# A helical minibinder against an anti-sigma factor antagonist

The target was an anti-sigma factor antagonist from Acidobacteriota. Its binding site was a largely nonpolar surface of helices and adjoining loops, interrupted by serines and edged with charged residues.

Target sequence: MRARAMQASVRQSGNATIVDVVGDIDLENSPRLRKTLLEALRQAPRVIVNLQQVGYIDSSGIASLVEGLKESQTRKTRFILFGLSKAAREVFRLTRLIHVFEVYETEEQALAA

Starting binder sequence: SSVFDIVYRLQRPVNRVVRRIYEAAAEAGGGEEAEEIARREVRFLRRPLLIFARRILINYLNN

The two are predicted to dock like this:
């Protein structure tokens, strides 16, 4: 019924690591996303998460992102999101986390930040 | 990994119901209308956990 093949791929752009996420982030894939984010944060001064192709994020996905943010604060690295869909933005609004993260609309904006 | 584990464990029972809702829609013949109704039901089901998880996650960030 619902496609659950979330993919997260990693690429470099300058001193930034970009994590491209495709598909819904939920219980079945949030542990893997968490590991990917934390590993990227250990290795790069800027980690940017591309959420343009993410349709939905549940509370476990939000927890993954929150752990990434906490790690970035500890390491004094930048942790940036871009491309929140309407549905994903509603989740961030309900959790009152929209203002806690550094969020942009496009990759170009995130890279310029 | 403590805050993620807490939220993950809270999400598990909700996910079981989510699965049942989507399975029921498929058993009723599926289609765009049935799937939209199921997605709406799932959003309502997930909302209280999002609100509850907010408190846990904000506390984690502040400490």
């Amino acid at each position: 019924m619902r496609a659950r093949a979330m993919q997260a791929s990693v690429r470099q752009s300058g001193n930034a690591t970009i994590v491209d996420v495709v598909g819904d982030i939920d219980l079945e894939n949030s542990p893997r996303l968490r590991k990917t984010l934390l590993e990227a944060l250990r290795q790069a001064p800027r980690v940017i998460v591309n959420l343009q192709q993410v349709g939905y994020i549940d509370s476990s996905g939000i927890a993954s992102l929150v752990e990434g943010l906490k790690e970035s604060q500890t390491r004094k690295t930048r942790f940036i999101l871009f491309g929140l869909s309407k549905a994903a933005r509603e989740v961030f609004r309900l959790t009152r986390l929209i203002h806690v993260f550094e969020v942009y609309e496009t990759e170009e904006q995130a890279l310029a930040a | 990994s403590s805050v993620f584990d807490i939220v993950y464990r809270l999400q598990r029972p909700v996910n079981r119901v989510v699965r049942r809702i989507y399975e029921a829609a498929a058993e009723a013949g599926g289609g765009e209308e049935a799937e939209e109704i199921a997605r709406r039901e799932v959003r309502f089901l997930r909302r209280p956990l999002l609100i509850f998880a907010r408190r846990i996650l904000i506390n984690y960030l502040n400490n």

The 63-residue binder laid two helices across this site. From the first, Phe4 lay among target residues including Pro31, Arg34 and Ala63, while Gln11 hydrogen-bonded to Ser59. From the second, Leu50 met the target's Ser59, Val91 and Thr95, and Leu57, Tyr60 and Leu61 gathered around its Val66.

All structures and binding effects described here, however reasonable, were computed rather than measured. Each variant was compared with its parent, the best design up to that point, and mutations were carried forward only where stated.

## The surface around target Ser59

Ala26Asn+Leu50Phe+Leu57Ile was predicted to weaken binding greatly. In the parent, binder Ala26 only grazed the target, but Leu50 sat against Ser59, Val91 and Thr95, and Leu57 against Ile62, Ala63 and Val66. The variant could not be placed reliably. A bulkier ring or a differently branched side chain may have spoiled the fit, though no single mutation could be blamed.

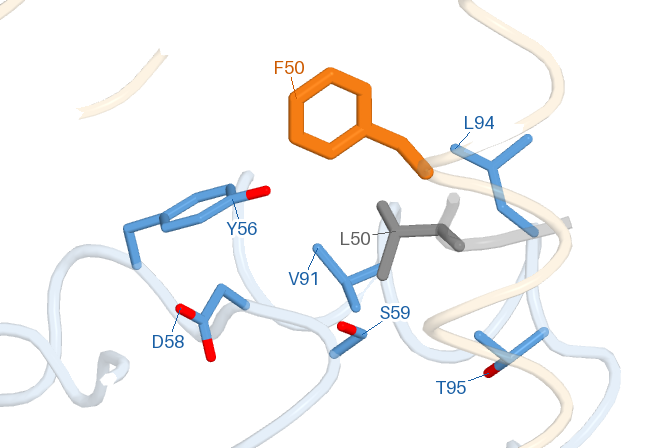
Leu50Phe, with the variant laid onto the parent's pose, showing the old side chain in gray, the new one in orange and target residues including Ser59, Val91 and Thr95 in blue. Throughout, dashed lines are the polar contacts of just the one model drawn; the text goes by what most predictions agree on, which may be fewer bonds.

Gln11Phe made the design far less likely to bind, by the model. The glutamine had rested on target Leu27 and Asp58 while hydrogen-bonding to Ser59. A phenyl ring is larger and cannot supply that bond, which may explain why no dependable complex emerged.

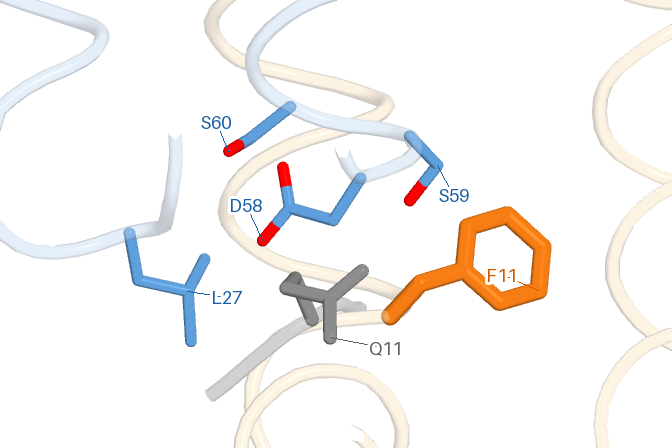
Gln11Phe beside target Leu27, Asp58, Ser59 and Ser60.

## Along the target helix from Ser59 to Gln73

Predicted binding was reduced by Ala25Gly+Arg54Lys+Tyr60Arg. Binder Arg54 had hydrogen-bonded to the backbone of target Leu94, and Tyr60 had covered Val66, Glu67 and Lys70. The binder now adopted a different pose, in which Lys54 found no lasting partner and Arg60 lay on target Val100. Position 25 stayed off the interface, although glycine can destabilize a helix.

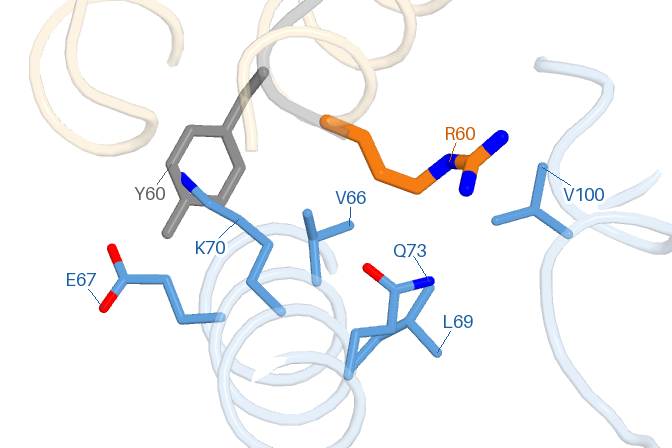
Tyr60Arg with target Val66, Glu67, Lys70 and Val100.

Phe4Tyr+Arg46Leu+Ala53Lys was predicted to be severely damaging. It altered the binder's well-surrounded Phe4, removed the arginine lying on target Tyr56, and put a long, charged side chain where alanine had brushed Ser59. With no trustworthy pose for the variant, these effects could not be separated.

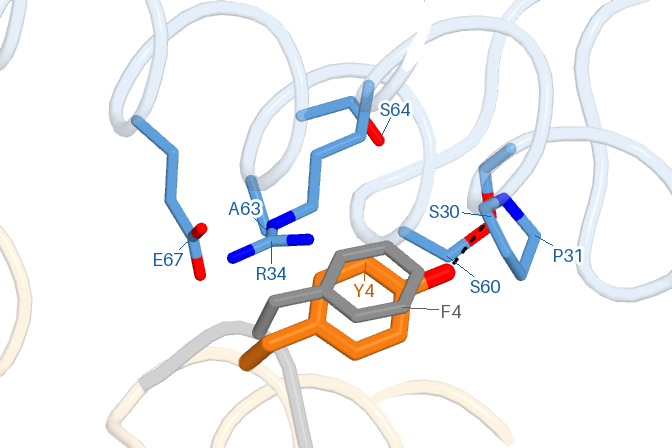
Phe4Tyr among target Ser30, Pro31, Arg34, Ala63 and Glu67.

Arg54Tyr+Tyr60Met was expected to reduce affinity sharply. The binder gave up both the arginine that bonded to the target's Leu94 backbone and the ring spanning Val66, Glu67 and Lys70, and its placement became uncertain. Either loss could have loosened the second helix.

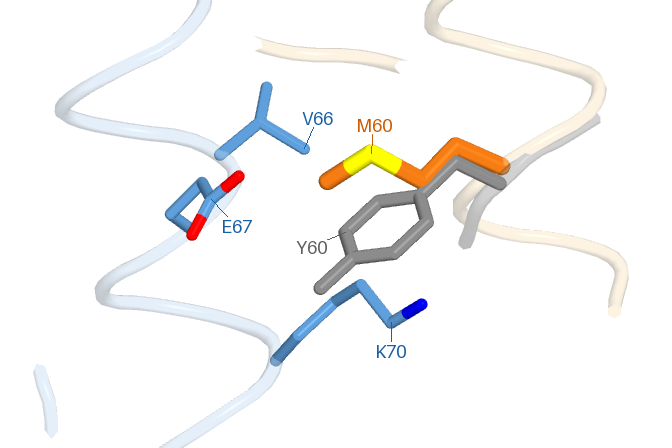
Tyr60Met beside target Val66, Glu67 and Lys70.

Ala53Val was predicted to strengthen binding, and this variant became the parent. Valine, like alanine, only skimmed target Ser59, so the contacts did not explain the gain. The extra nonpolar bulk may have supported neighbouring binder side chains.

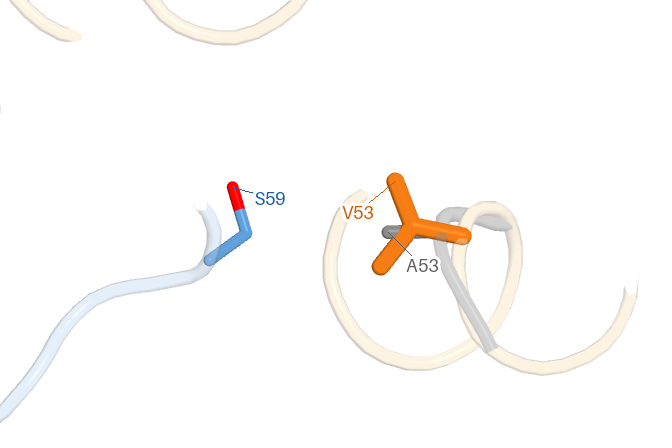
Ala53Val near target Ser59.

With Leu61Tyr, predicted binding was reduced. The leucine had touched target Val66, Leu69 and Lys70. Tyrosine left Val66, reached Val100 and hydrogen-bonded to Gln73, while binder Gln11 lost a hydrogen bond to Ser59. New contacts at the edge of the site apparently did not repay the disturbance at its centre.

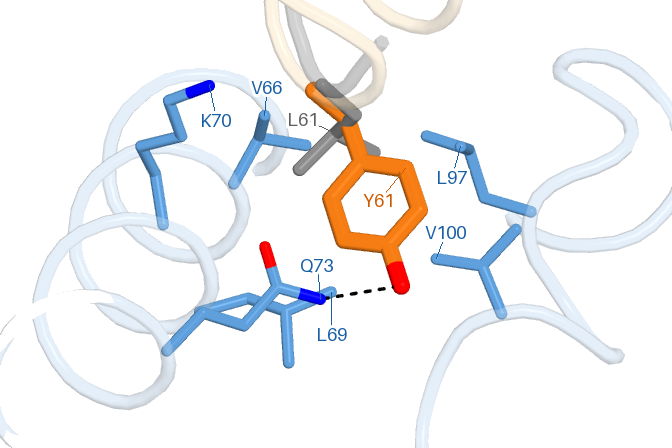
Leu61Tyr with target Val66, Leu69, Lys70, Gln73 and Val100.

## The Leu27 loop and the Pro31 pocket of the target

Asn15Asp+Val17Arg was predicted to be advantageous, and both mutations were kept. Binder Asp15 stayed on target Leu27 despite the nearby negative charge of Asp58, and Arg17 made no persistent contact. Elsewhere, binder Tyr8 gained a hydrogen bond to the Leu27 backbone, while Arg47 lost a salt bridge to target Glu90. The first helix may have settled more favorably, but neither mutation could be credited alone.

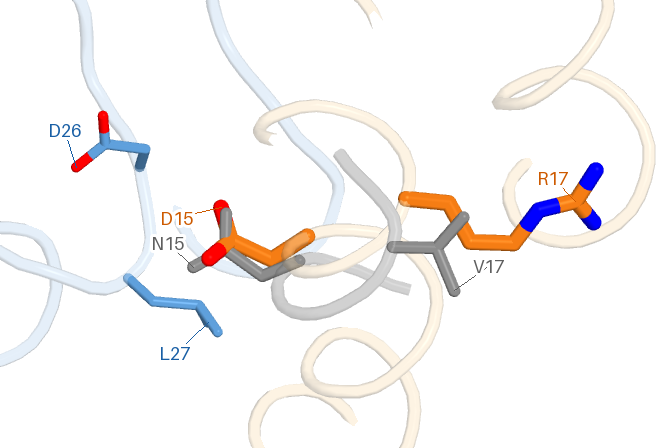
Asn15Asp+Val17Arg with target Asp26 and Leu27.

Phe4Tyr, this time by itself, was expected to reduce affinity. The ring kept its neighbours and added a hydrogen bond to target Ser30. However, binder Tyr8 and Gln11 lost their bonds to the backbones of Leu27 and Ser59, and Leu50 parted from target Leu94. Accommodating the hydroxyl probably nudged the binder out of position.

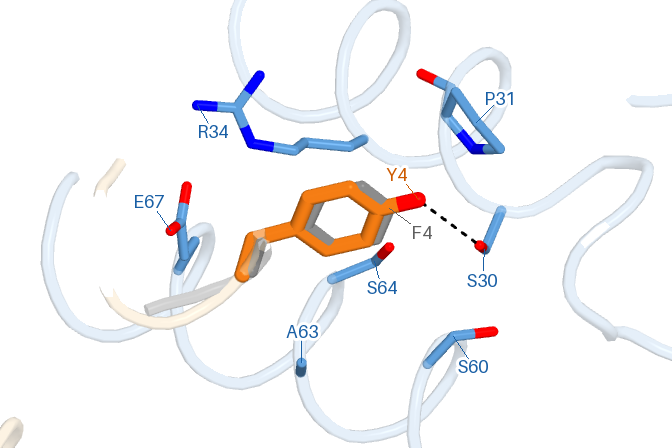
Phe4Tyr surrounded by target Ser30, Pro31, Arg34, Ser60 and Ser64.

## The nonpolar surface from target Ala63 to Leu97

Gly31Ser+Leu57Phe+Asn63Gln improved predicted binding and was carried forward whole. Binder Leu57 had touched only Ala63 and Val66 in the parent, whereas phenylalanine also reached target Ile62 and Leu97, a nonpolar patch suited to a broad ring. In the binder's loops, position 31 remained clear of the target and position 63 still just grazed Lys70. Binder Val3 eased away from Glu67.

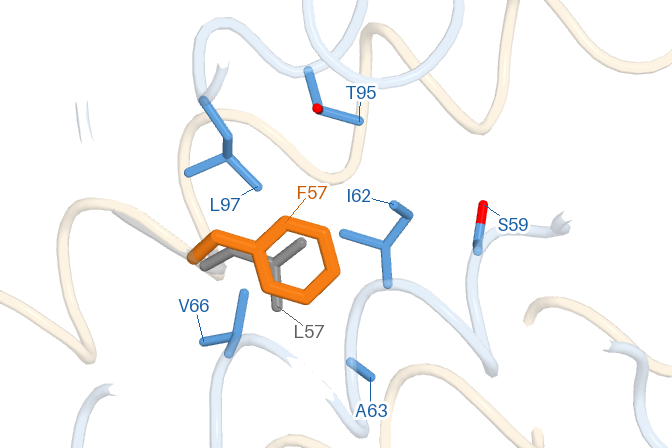
Leu57Phe against target Ile62, Ala63, Val66 and Leu97.

Phe4Met+Val7Ala+Arg46Glu was predicted to weaken binding. Binder Met4 no longer packed against target Ser60 or Glu67, and Ala7 scarcely reached Ser59 and Ala63. Glu46 stayed on target Tyr56 but lost the bond to the Ile57 backbone and brought a negative charge near Asp58. Binder Tyr8 also lost its Leu27 hydrogen bond and its Pro31 contact. Both thinner packing and repulsion may have contributed.

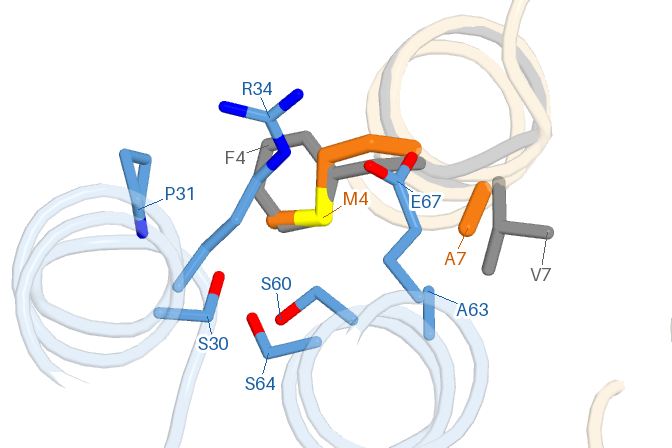
Phe4Met+Val7Ala with target Pro31, Arg34, Ser60, Ala63 and Glu67.

The reversion Phe57Leu left the design less likely to bind, by the model. Contact with target Ile62 and Leu97 disappeared, as did hydrogen bonds from binder Gln11, Arg46 and Tyr60. Because Ser31 and Gln63 remained, this variant isolated the predicted benefit of the aromatic ring.

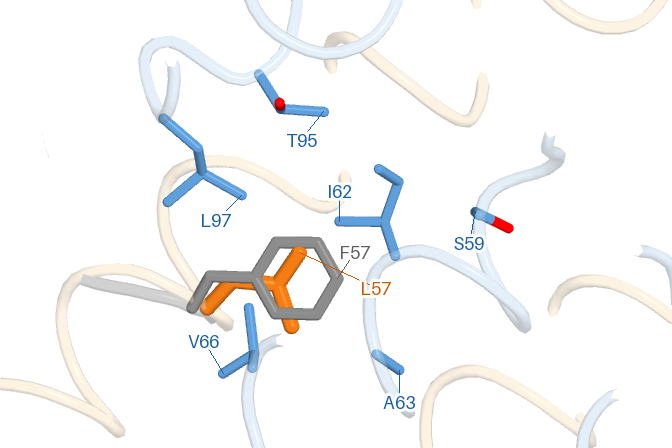
Phe57Leu beside target Ile62, Ala63, Val66 and Leu97.

Leu50Val was predicted to be highly damaging. Leucine had bridged target Ser59, Val91, Leu94 and Thr95, but the shorter valine reached only Leu94. Binder Gln11 also lost its hydrogen bonds to Ser59, suggesting that packing by the second helix supported the polar contacts of the first.

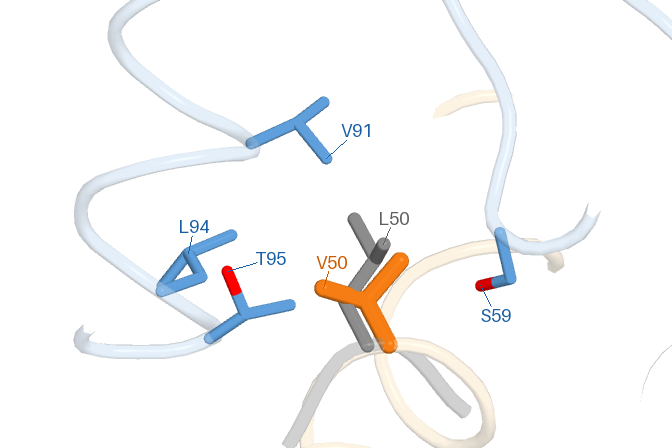
Leu50Val with target Ser59, Val91, Leu94 and Thr95.

## The margins of the site

Predicted binding fell steeply with Asp15Pro+Arg47Met+Gln63Thr. In the parent, binder Asp15 had rested on target Leu27 and Arg47 on Leu94, with Gln63 at the fringe. The variant yielded no convincing complex. Proline, which disrupts helical hydrogen bonding, was a plausible but unproven cause.

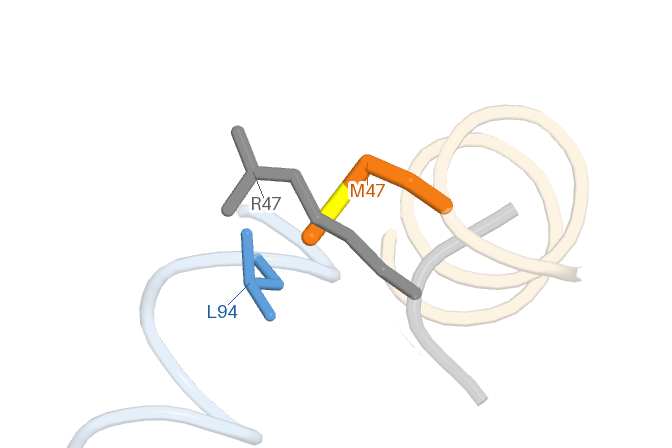
Arg47Met near target Leu94, with the variant laid onto the parent's pose.

Asp15Leu was expected to reduce affinity greatly. Leucine still touched target Leu27 and removed the like-charge pairing with Asp58. Yet binder Tyr8 and Gln11 lost their bonds to the target backbone, and Gln11 drew away from Asp58. A small polar residue here may have helped to position the first helix.

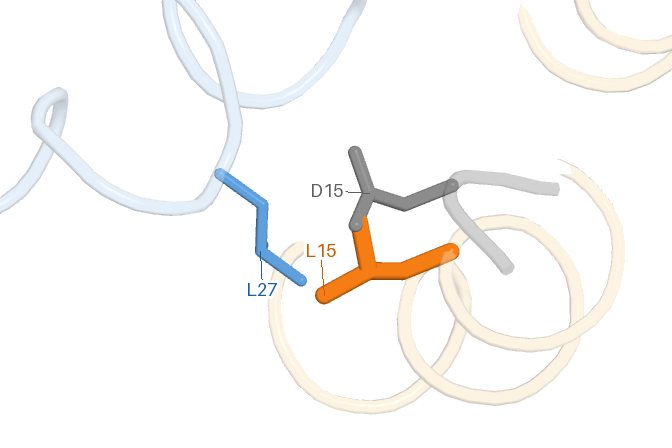
Asp15Leu beside target Leu27.

Val3Arg+Val18His+Tyr60Asp was predicted to weaken binding drastically. Both binder valines had made only glancing contacts, whereas Tyr60 had lain across target Val66, Glu67 and Lys70. Aspartate would forfeit that cover and could repel Glu67, but the variant had no reliable pose in which to check this.

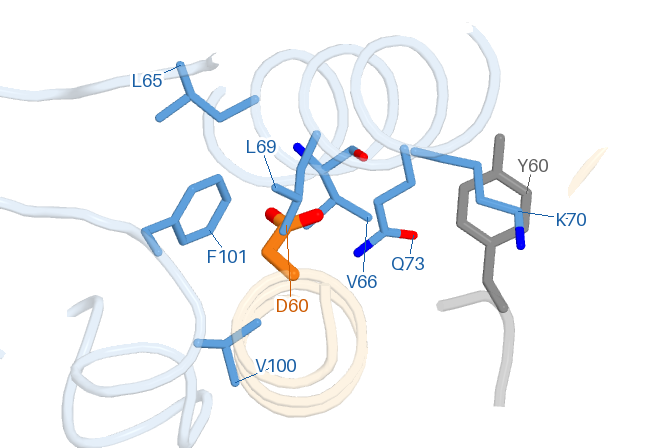
Tyr60Asp, with the variant laid onto the parent's pose, near target Val66, Leu69, Lys70 and Val100.

## The interface as a whole

The best design combined Asn15Asp+Val17Arg+Gly31Ser+Ala53Val+Leu57Phe+Asn63Gln. Its predicted binding was far better than that of the starting binder, and its interface was modelled with confidence.

Final binder sequence: SSVFDIVYRLQRPVDRRVRRIYEAAAEAGGSEEAEEIARREVRFLRRPLLIFVRRIFINYLNQ

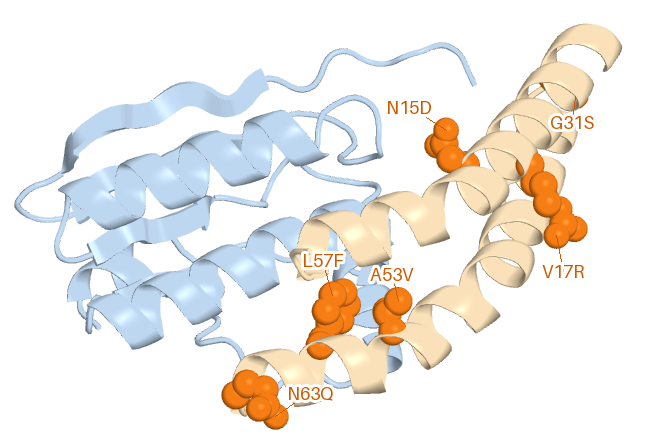
The final complex, with the target in pale blue, the binder in pale orange and the side chains that differ from the start as orange spheres.

The predictions favored nonpolar packing around a polar centre. On the binder, this meant phenylalanine at position 4 against target Pro31 and Ala63, leucine at 50 reaching Val91 and Thr95, and phenylalanine at 57 over Ile62 and Leu97. Between them, binder Gln11 hydrogen-bonded to Ser59, a link that many poorer variants eroded. Valine was preferred to alanine at binder position 53, leucine to tyrosine at 61, and aspartate to leucine at 15. Binder Tyr8, Arg46 and Arg54 bonded to the target backbone and Tyr60 covered Val66, though none was tested alone.

The predictions disfavored shortening binder residue 50 or 57, adding a hydroxyl to Phe4, and putting nonpolar side chains at 11 or 15. They tended to reward a new contact only when the existing hydrogen bonds around target Ser59 and Leu27 survived.